The target was heptaprenyl pyrophosphate synthase subunit A from Macrococcus.

Target sequence: MSFYERFLNDIDQLKKRYPFFEMIQVNQDILAQTKLLDLDDQTKCAILAIDTSMRMQDMVDDSNKDRYVLSTDLLSALFYRYLASPFQQTQYQVLTECVARQNELKQLYSQSNDPVVKEKIDNIFVTPFMA

Starting binder sequence: SIDIKSYVKKLKKKIDDPEFALIAILFFIAKQNASEDKIVDIFREFIKIFDLSKEELKKIVKKHLKKMLIFSDEIKKKILSALEKL

Predicted complex (target, then binder):
Amino acid sequence: MSFYERFLNDIDQLKKRYPFFEMIQVNQDILAQTKLLDLDDQTKCAILAIDTSMRMQDMVDDSNKDRYVLSTDLLSALFYRYLASPFQQTQYQVLTECVARQNELKQLYSQSNDPVVKEKIDNIFVTPFMA
Amino acid sequence: SIDIKSYVKKLKKKIDDPEFALIAILFFIAKQNASEDKIVDIFREFIKIFDLSKEELKKIVKKHLKKMLIFSDEIKKKILSALEKL
């Protein structure tokens, strides 16, 4: 079973347990890049969970907040769970630093509209693992 | 604003996983940068809805808070202080 099949199975279990849960399509560029990384399947699944959660957080508005806020909290919890058993401190630290850095870059992007900054935002969770 | 009681209730099932639900609540607390008083209210609603003891909730929160490196020291201190106010 590929890491992506495992991830989608875990998402299906979340949907069964929490009928309000919804998720946007996994970003296909991030999926393709994640496949190429020299990482274990749990870390690859964690990347998909946090990347999707952060993209959905950017889409929250008054029409979807009751669904999206809860769904992003569940994806963040899933991200943590992938890295918690056994605890992968290094990978968890790297990815949580990526969250902080992405938020900083989003602020910079809102003021500059710099496409180089946008590219960094879009790839933030795979960049640290590229050789 | 999001209604805390409704939010916590949506996480409850008959055969539930209160530990996973509580982890999701901790991310909610951190994302909202919630005040200590709001954190106390959230934990009290969680205890009531999930029918947990205060000691069970404290044990689960402390277990996972040590590993949640994404949370600032400020929010971790507020969460720990809120636990002592239960």

All structures and binding effects described here were computed, not measured.

The first mutant was A21->Q, in binder helix 2, where the alanine had no steady target contact. After this mutation, the binder showed a predicted loss in affinity relative to the starting design. Q21 packed against and hydrogen-bonded to target Y18, but binder I15 lost its backbone hydrogen bond to target R17, perhaps because the longer side chain displaced the neighboring loop.

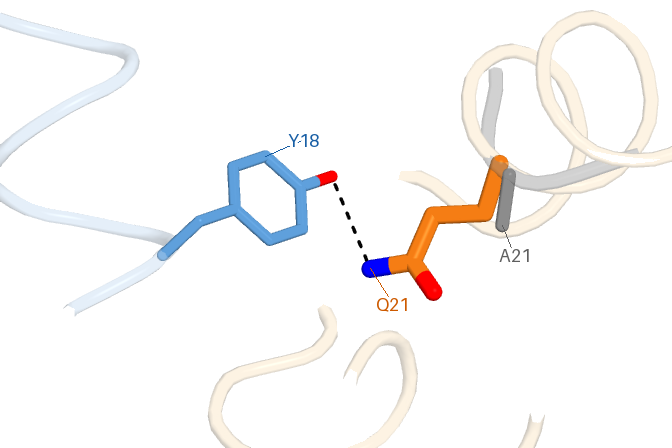
A21->Q beside target Y18, with the old side chain gray, the new one orange and target residues blue. Dashes in these pictures mark polar contacts in a single prediction; the text follows the consensus of the predictions, so the two can differ.

I70->L changed a binder loop residue resting on target T96 and V99. According to the prediction, this mutant bound worse than the starting design. Leucine kept the same partners, while binder K31 lost contact with target Q57, a distant change that offered no clear explanation.

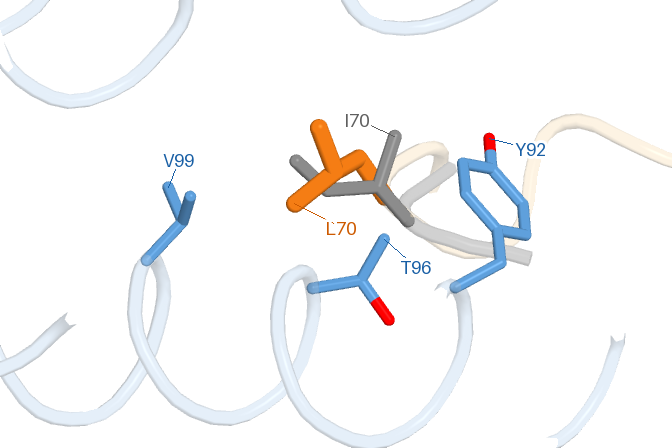
I70->L with target Y92, T96 and V99.

Next came I15->S + I23->L + F27->H + K66->P. The I15 backbone had bonded to target R17; in helix 2, I23 lay against target A77 and Y80, and F27 against those and S76; K66 had no steady contact. The combination enhanced predicted affinity and became the best design so far. S15 packed on target R17 and Y18 and hydrogen-bonded to Y18, while L23 kept only Y80 and H27 only S76. The serine's new bond may have helped, but no mutation could be credited individually.

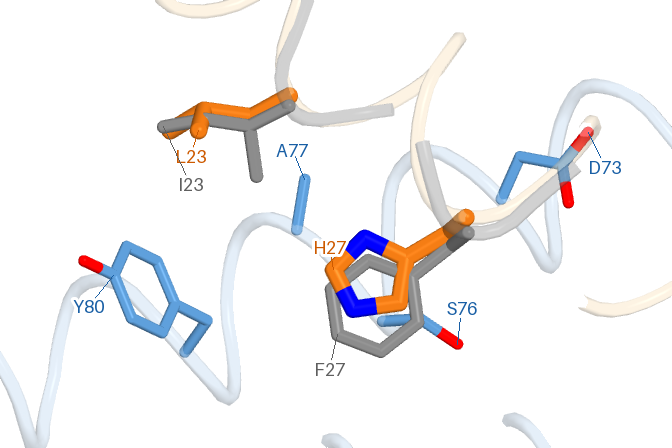
F27->H and I23->L with target D73, S76, A77 and Y80.

M68->Y replaced a binder loop methionine lying against target Y80. Its computed affinity, set against the best design so far, came out far behind. Tyrosine still touched Y80, but binder F28 left target D73, and binder K31 exchanged its hydrogen bond to target S76 for one to T72. The rigid ring probably shifted helix 2 where a flexible chain had fitted.

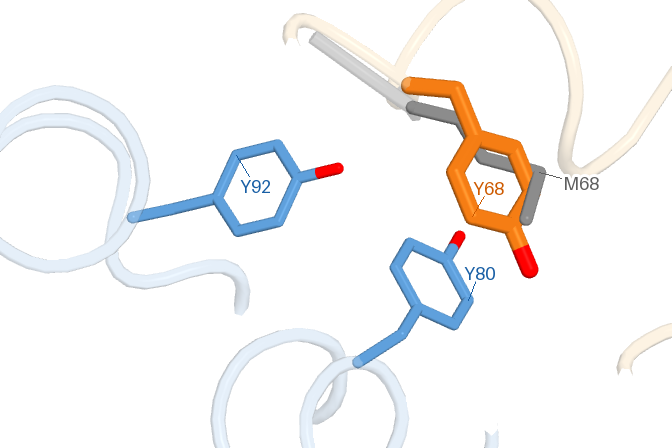
M68->Y with target Y80 and Y92.

K13->G removed a binder loop side chain that only grazed target R17 and P19. The binder showed a predicted gain in affinity, and the mutation was kept. Binder K14 now bonded backbone to backbone with target R17, and the binder L11 backbone bonded to target Y18, although L11 and S15 lost their earlier contacts with that tyrosine. Glycine's conformational freedom plausibly let the loop settle against the target.

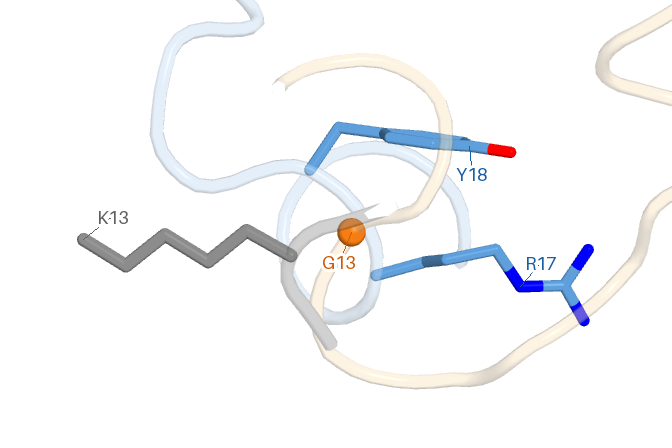
K13->G with target R17 and Y18.

D17->E lengthened a binder loop residue that formed a salt bridge with target R17. According to the prediction, it bound about the same as the best design so far and was not kept. Glutamate preserved the bridge, suggesting that either acid could reach the flexible arginine.

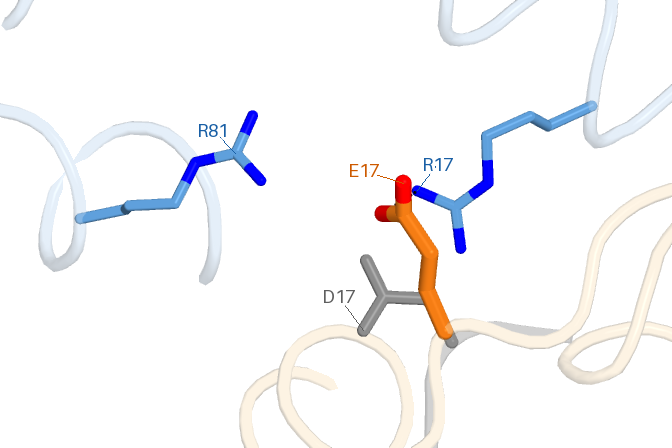
D17->E with target R17 and R81.

I70->L was then tried on the updated binder, whose isoleucine still rested on target T96 and V99. Here the mutation enhanced predicted affinity and was carried forward. Leucine touched the same residues; elsewhere, binder S15 regained packing on target Y18, while binder L11 lost its backbone bond and L23 a contact with target A77. These changes did not explain the reversal, which suggested dependence on the surrounding sequence.

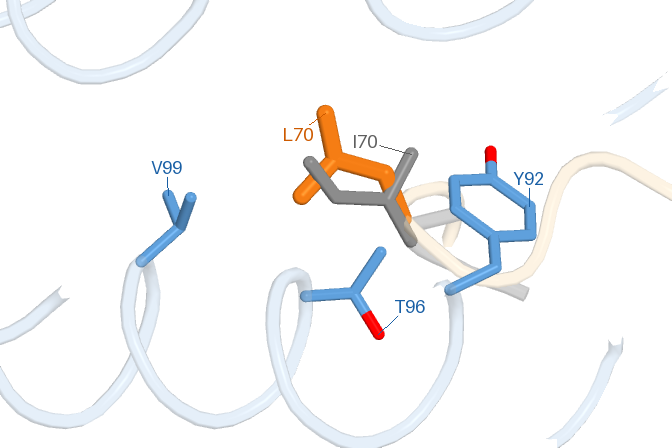
I70->L in the updated binder, with target Y92, T96 and V99.

In A24->K + H27->E + M68->V + L69->F, the original A24 sat against target D73 and L74, H27 against S76, and M68 against Y80, while L69 packed on target Y92 and Q93 and bonded to Y92 through its backbone. Predicted affinity came out far behind the best design so far. No reliable bound arrangement emerged. Lysine may have crowded the alanine's space, or glutamate repelled target D73, but the causes could not be separated.

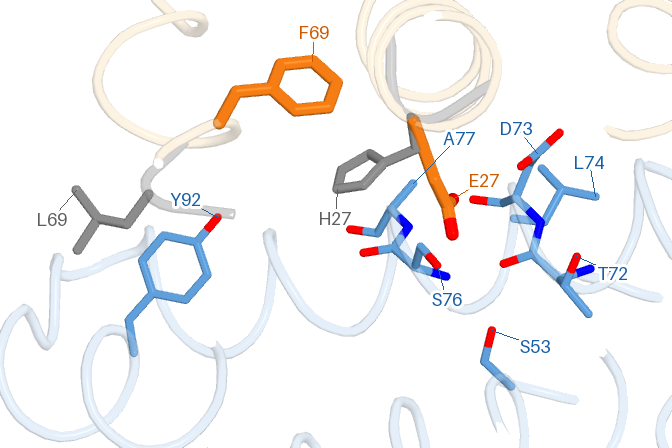
L69->F and H27->E, laid onto the earlier design's pose, with target T72, D73, S76, A77 and Y92.

H27->F restored the original residue where histidine touched target S76. The binder showed predicted parity with the best design so far, and histidine stayed. Phenylalanine added packing on target A77 and Y80 without evident benefit, so either ring seemed acceptable.

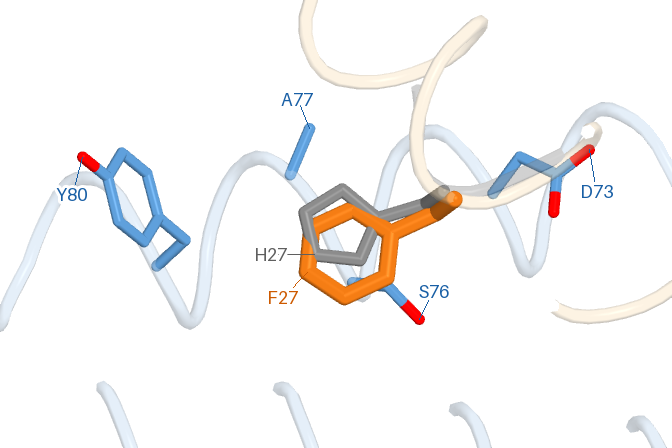
H27->F with target D73, S76, A77 and Y80.

K31->R altered a helix 2 lysine that formed a salt bridge with target D73 and hydrogen bonds to target S76 and the T72 backbone. The mutant was predicted to bind worse than the best design so far. Arginine retained only the salt bridge. Charge alone was apparently insufficient, with lysine's compact tip better suited to these clustered oxygens.

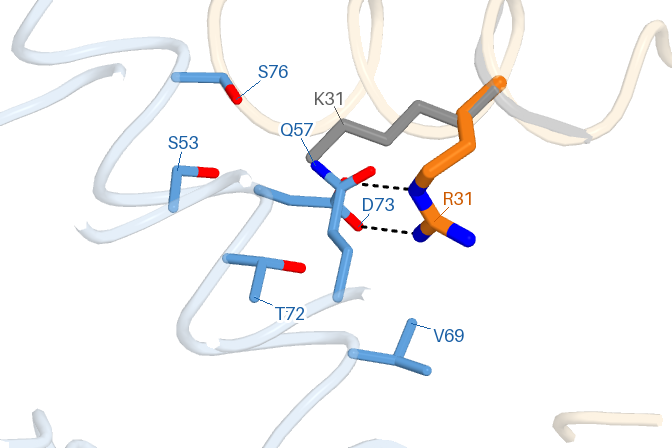
K31->R with target T72, D73 and S76.

S6->K changed a helix 1 serine with no steady target contact. The mutation reduced predicted affinity. Lysine made no lasting contact either, and binder K31 lost its bond to the target T72 backbone, for no evident structural reason.

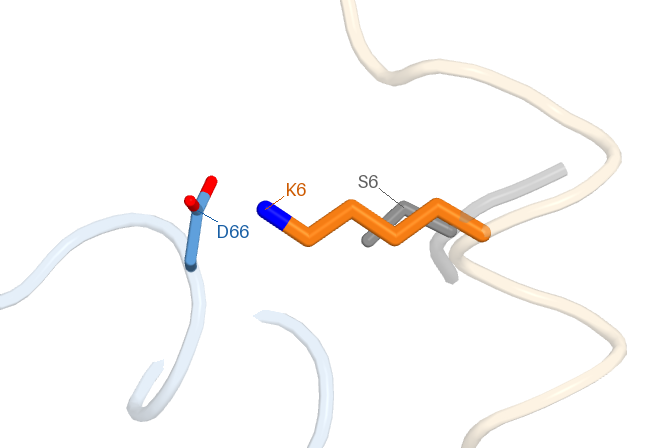
S6->K near target D66.

The next mutant was K12->S + D17->E + A21->I + L69->M. Binder K12 had brushed target R17, D17 had brushed R17 and Y18, and A21 Y18, while L69 held target Y92 and Q93. Computed affinity came out behind the best design so far. E17 bonded to target R17 and Y18, I21 packed on Y18, and M69 reached Q89. However, the backbone bonds from binder position 69 to target Y92 and from K14 to R17 disappeared, as did the K31 bond to target T72. Those losses may have outweighed the additions.

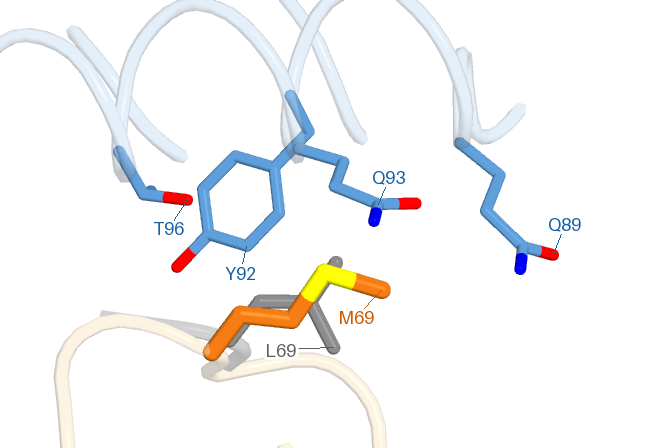
L69->M with target Q89, Y92, Q93 and T96.

S1->N + K14->R + F20->L + L23->M followed. Binder S1 had grazed target K65, K14 held R17 and P19, and L23 touched Y80; binder F20 nestled among target L14, Y18, L74, A77, L78 and R81. The binder showed a large predicted loss in affinity. L20 no longer reached target L14, Y18 or L78, R14 lost P19, and binder K31 lost its hydrogen bonds, although M23 gained A77. An underfilled pocket was a plausible cause, but F20->L was never tested alone.

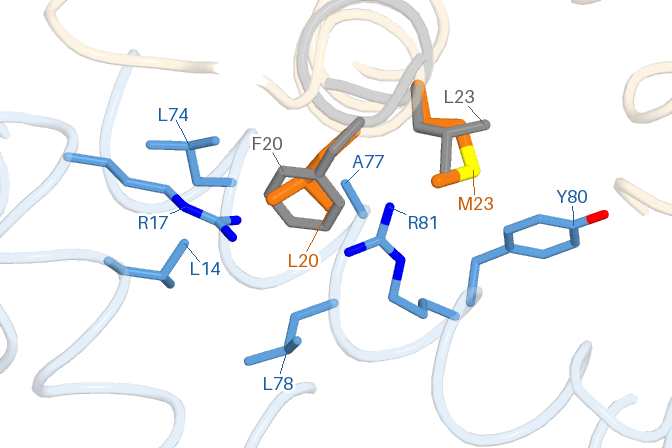
F20->L and L23->M with target L14, L74, A77, L78, Y80 and R81.

K10->H replaced a helix 1 lysine lying against target F20 and L70. According to the prediction, the mutant bound better, and it became the best design so far. Histidine kept only target F20, while binder Y7 gained packing on target V69. A largely uncharged ring may have suited this hydrophobic patch better.

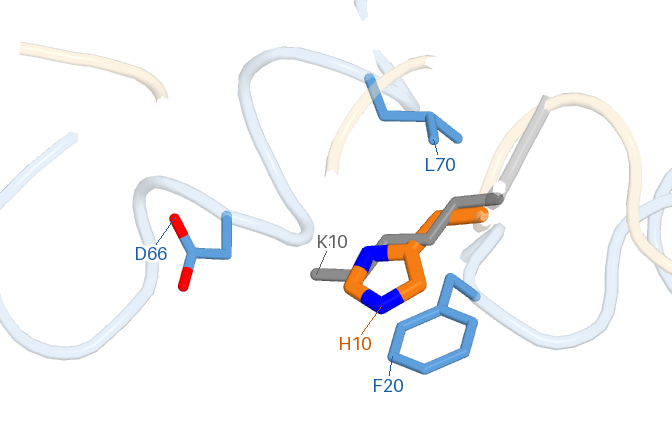
K10->H with target F20, D66 and L70.

S1->Q changed the binder's first residue, which only skimmed target K65. The mutation was neutral for predicted affinity and was not kept. Glutamine remained just as peripheral, and binder K14 lost contact with target P19 at no apparent cost.

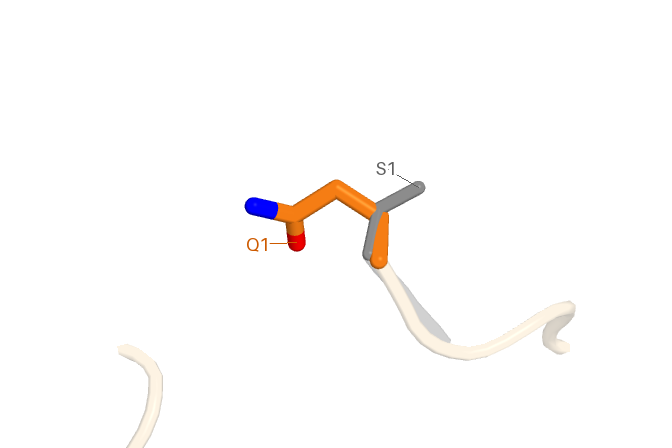
S1->Q, with no target residue close enough to draw.

S1->W put a large aromatic at the same position near target K65. Predicted affinity came out behind the best design so far. Tryptophan found no steady partner, and binder Y7 lost target V69, so the bulk may have disturbed the start of helix 1.

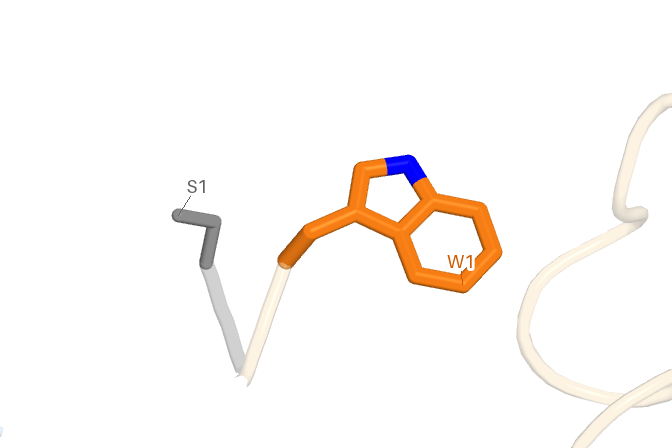
S1->W, with no target residue near enough to show.

In L11->M + D17->H + L23->K + L70->K, the original binder leucines touched target Y18 and L74 (L11), Y80 (L23), and T96 and V99 (L70), while D17 brushed Y18 and R81. The combination greatly reduced predicted affinity. The complex could not be modelled with confidence. Placing lysines at hydrophobic contacts was a likely, though unisolated, cause.

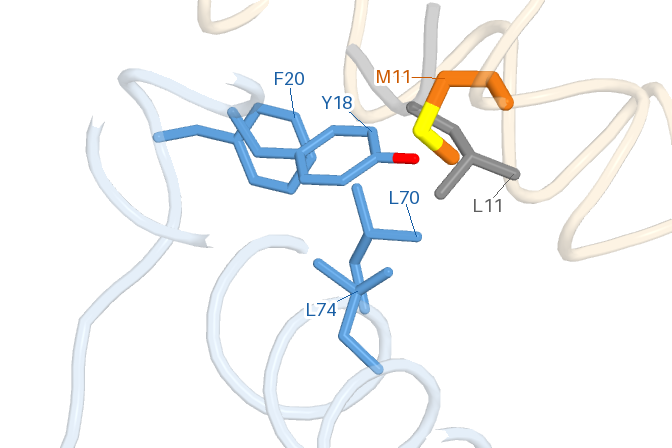
L11->M with target Y18, F20, L70 and L74.

I2->F + L11->F + F20->Y + A21->V involved binder I2, on target K65 and V69; L11, on Y18 and L74; F20, in its pocket; and A21, grazing Y18. The mutant was predicted to bind worse than the best design so far. F2 traded target V69 for D66, F11 added target F20 and L70, Y20 hydrogen-bonded to the target L74 backbone, and V21 packed on Y18. Binder K14 and S15 lost their backbone bonds to target R17, suggesting that the combined bulk pushed the loop away.

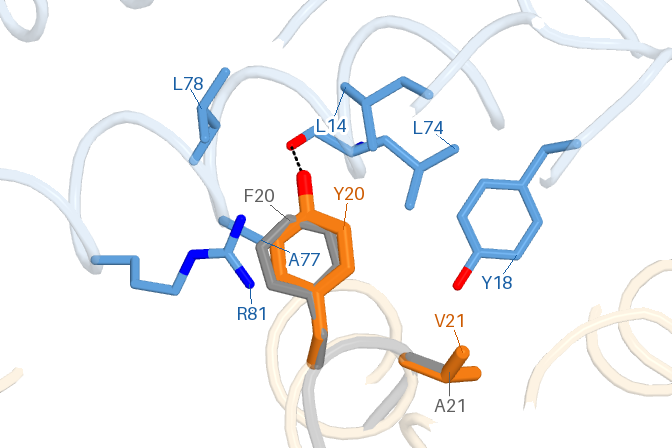
F20->Y and A21->V with target L14, Y18, L74, A77, L78 and R81.

The best design overall carried K10->H + K13->G + I15->S + I23->L + F27->H + K66->P + I70->L and was predicted to bind far better than the start, with a confidently modelled interface.

Final binder sequence: SIDIKSYVKHLKGKSDDPEFALLAILHFIAKQNASEDKIVDIFREFIKIFDLSKEELKKIVKKHLPKMLLFSDEIKKKILSALEKL

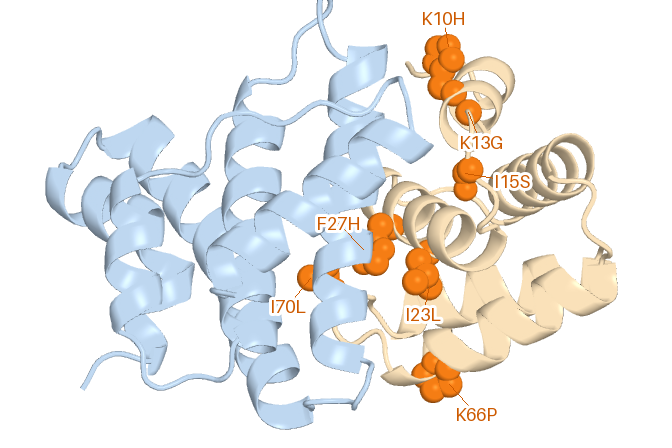
The final complex, with the target pale blue, the binder pale orange and side chains that differ from the start as orange spheres.

Against this target, the predictions favored phenylalanine at binder position 20 in the pocket around target L74, A77 and L78, and lysine at 31 among target T72, D73 and S76. They also favored glycine at 13, in a loop whose backbone paired with target R17, and histidine at 10 against target F20. The best design kept aliphatic residues at 23 and 68 against target Y80, and leucines at 69 and 70 along target Y92 to V99, though leucine's advantage at 70 depended on context. Position 27 accepted histidine or phenylalanine.

The predictions disfavored arginine at 31, tyrosine at 68, tryptophan at 1 and lysine at 6. Every mutant that enlarged A21 fared worse, as did the combinations that put new charges at 23, 24, 27 or 70. Extra side-chain contacts generally did not pay when the backbone bonds to target R17 were lost.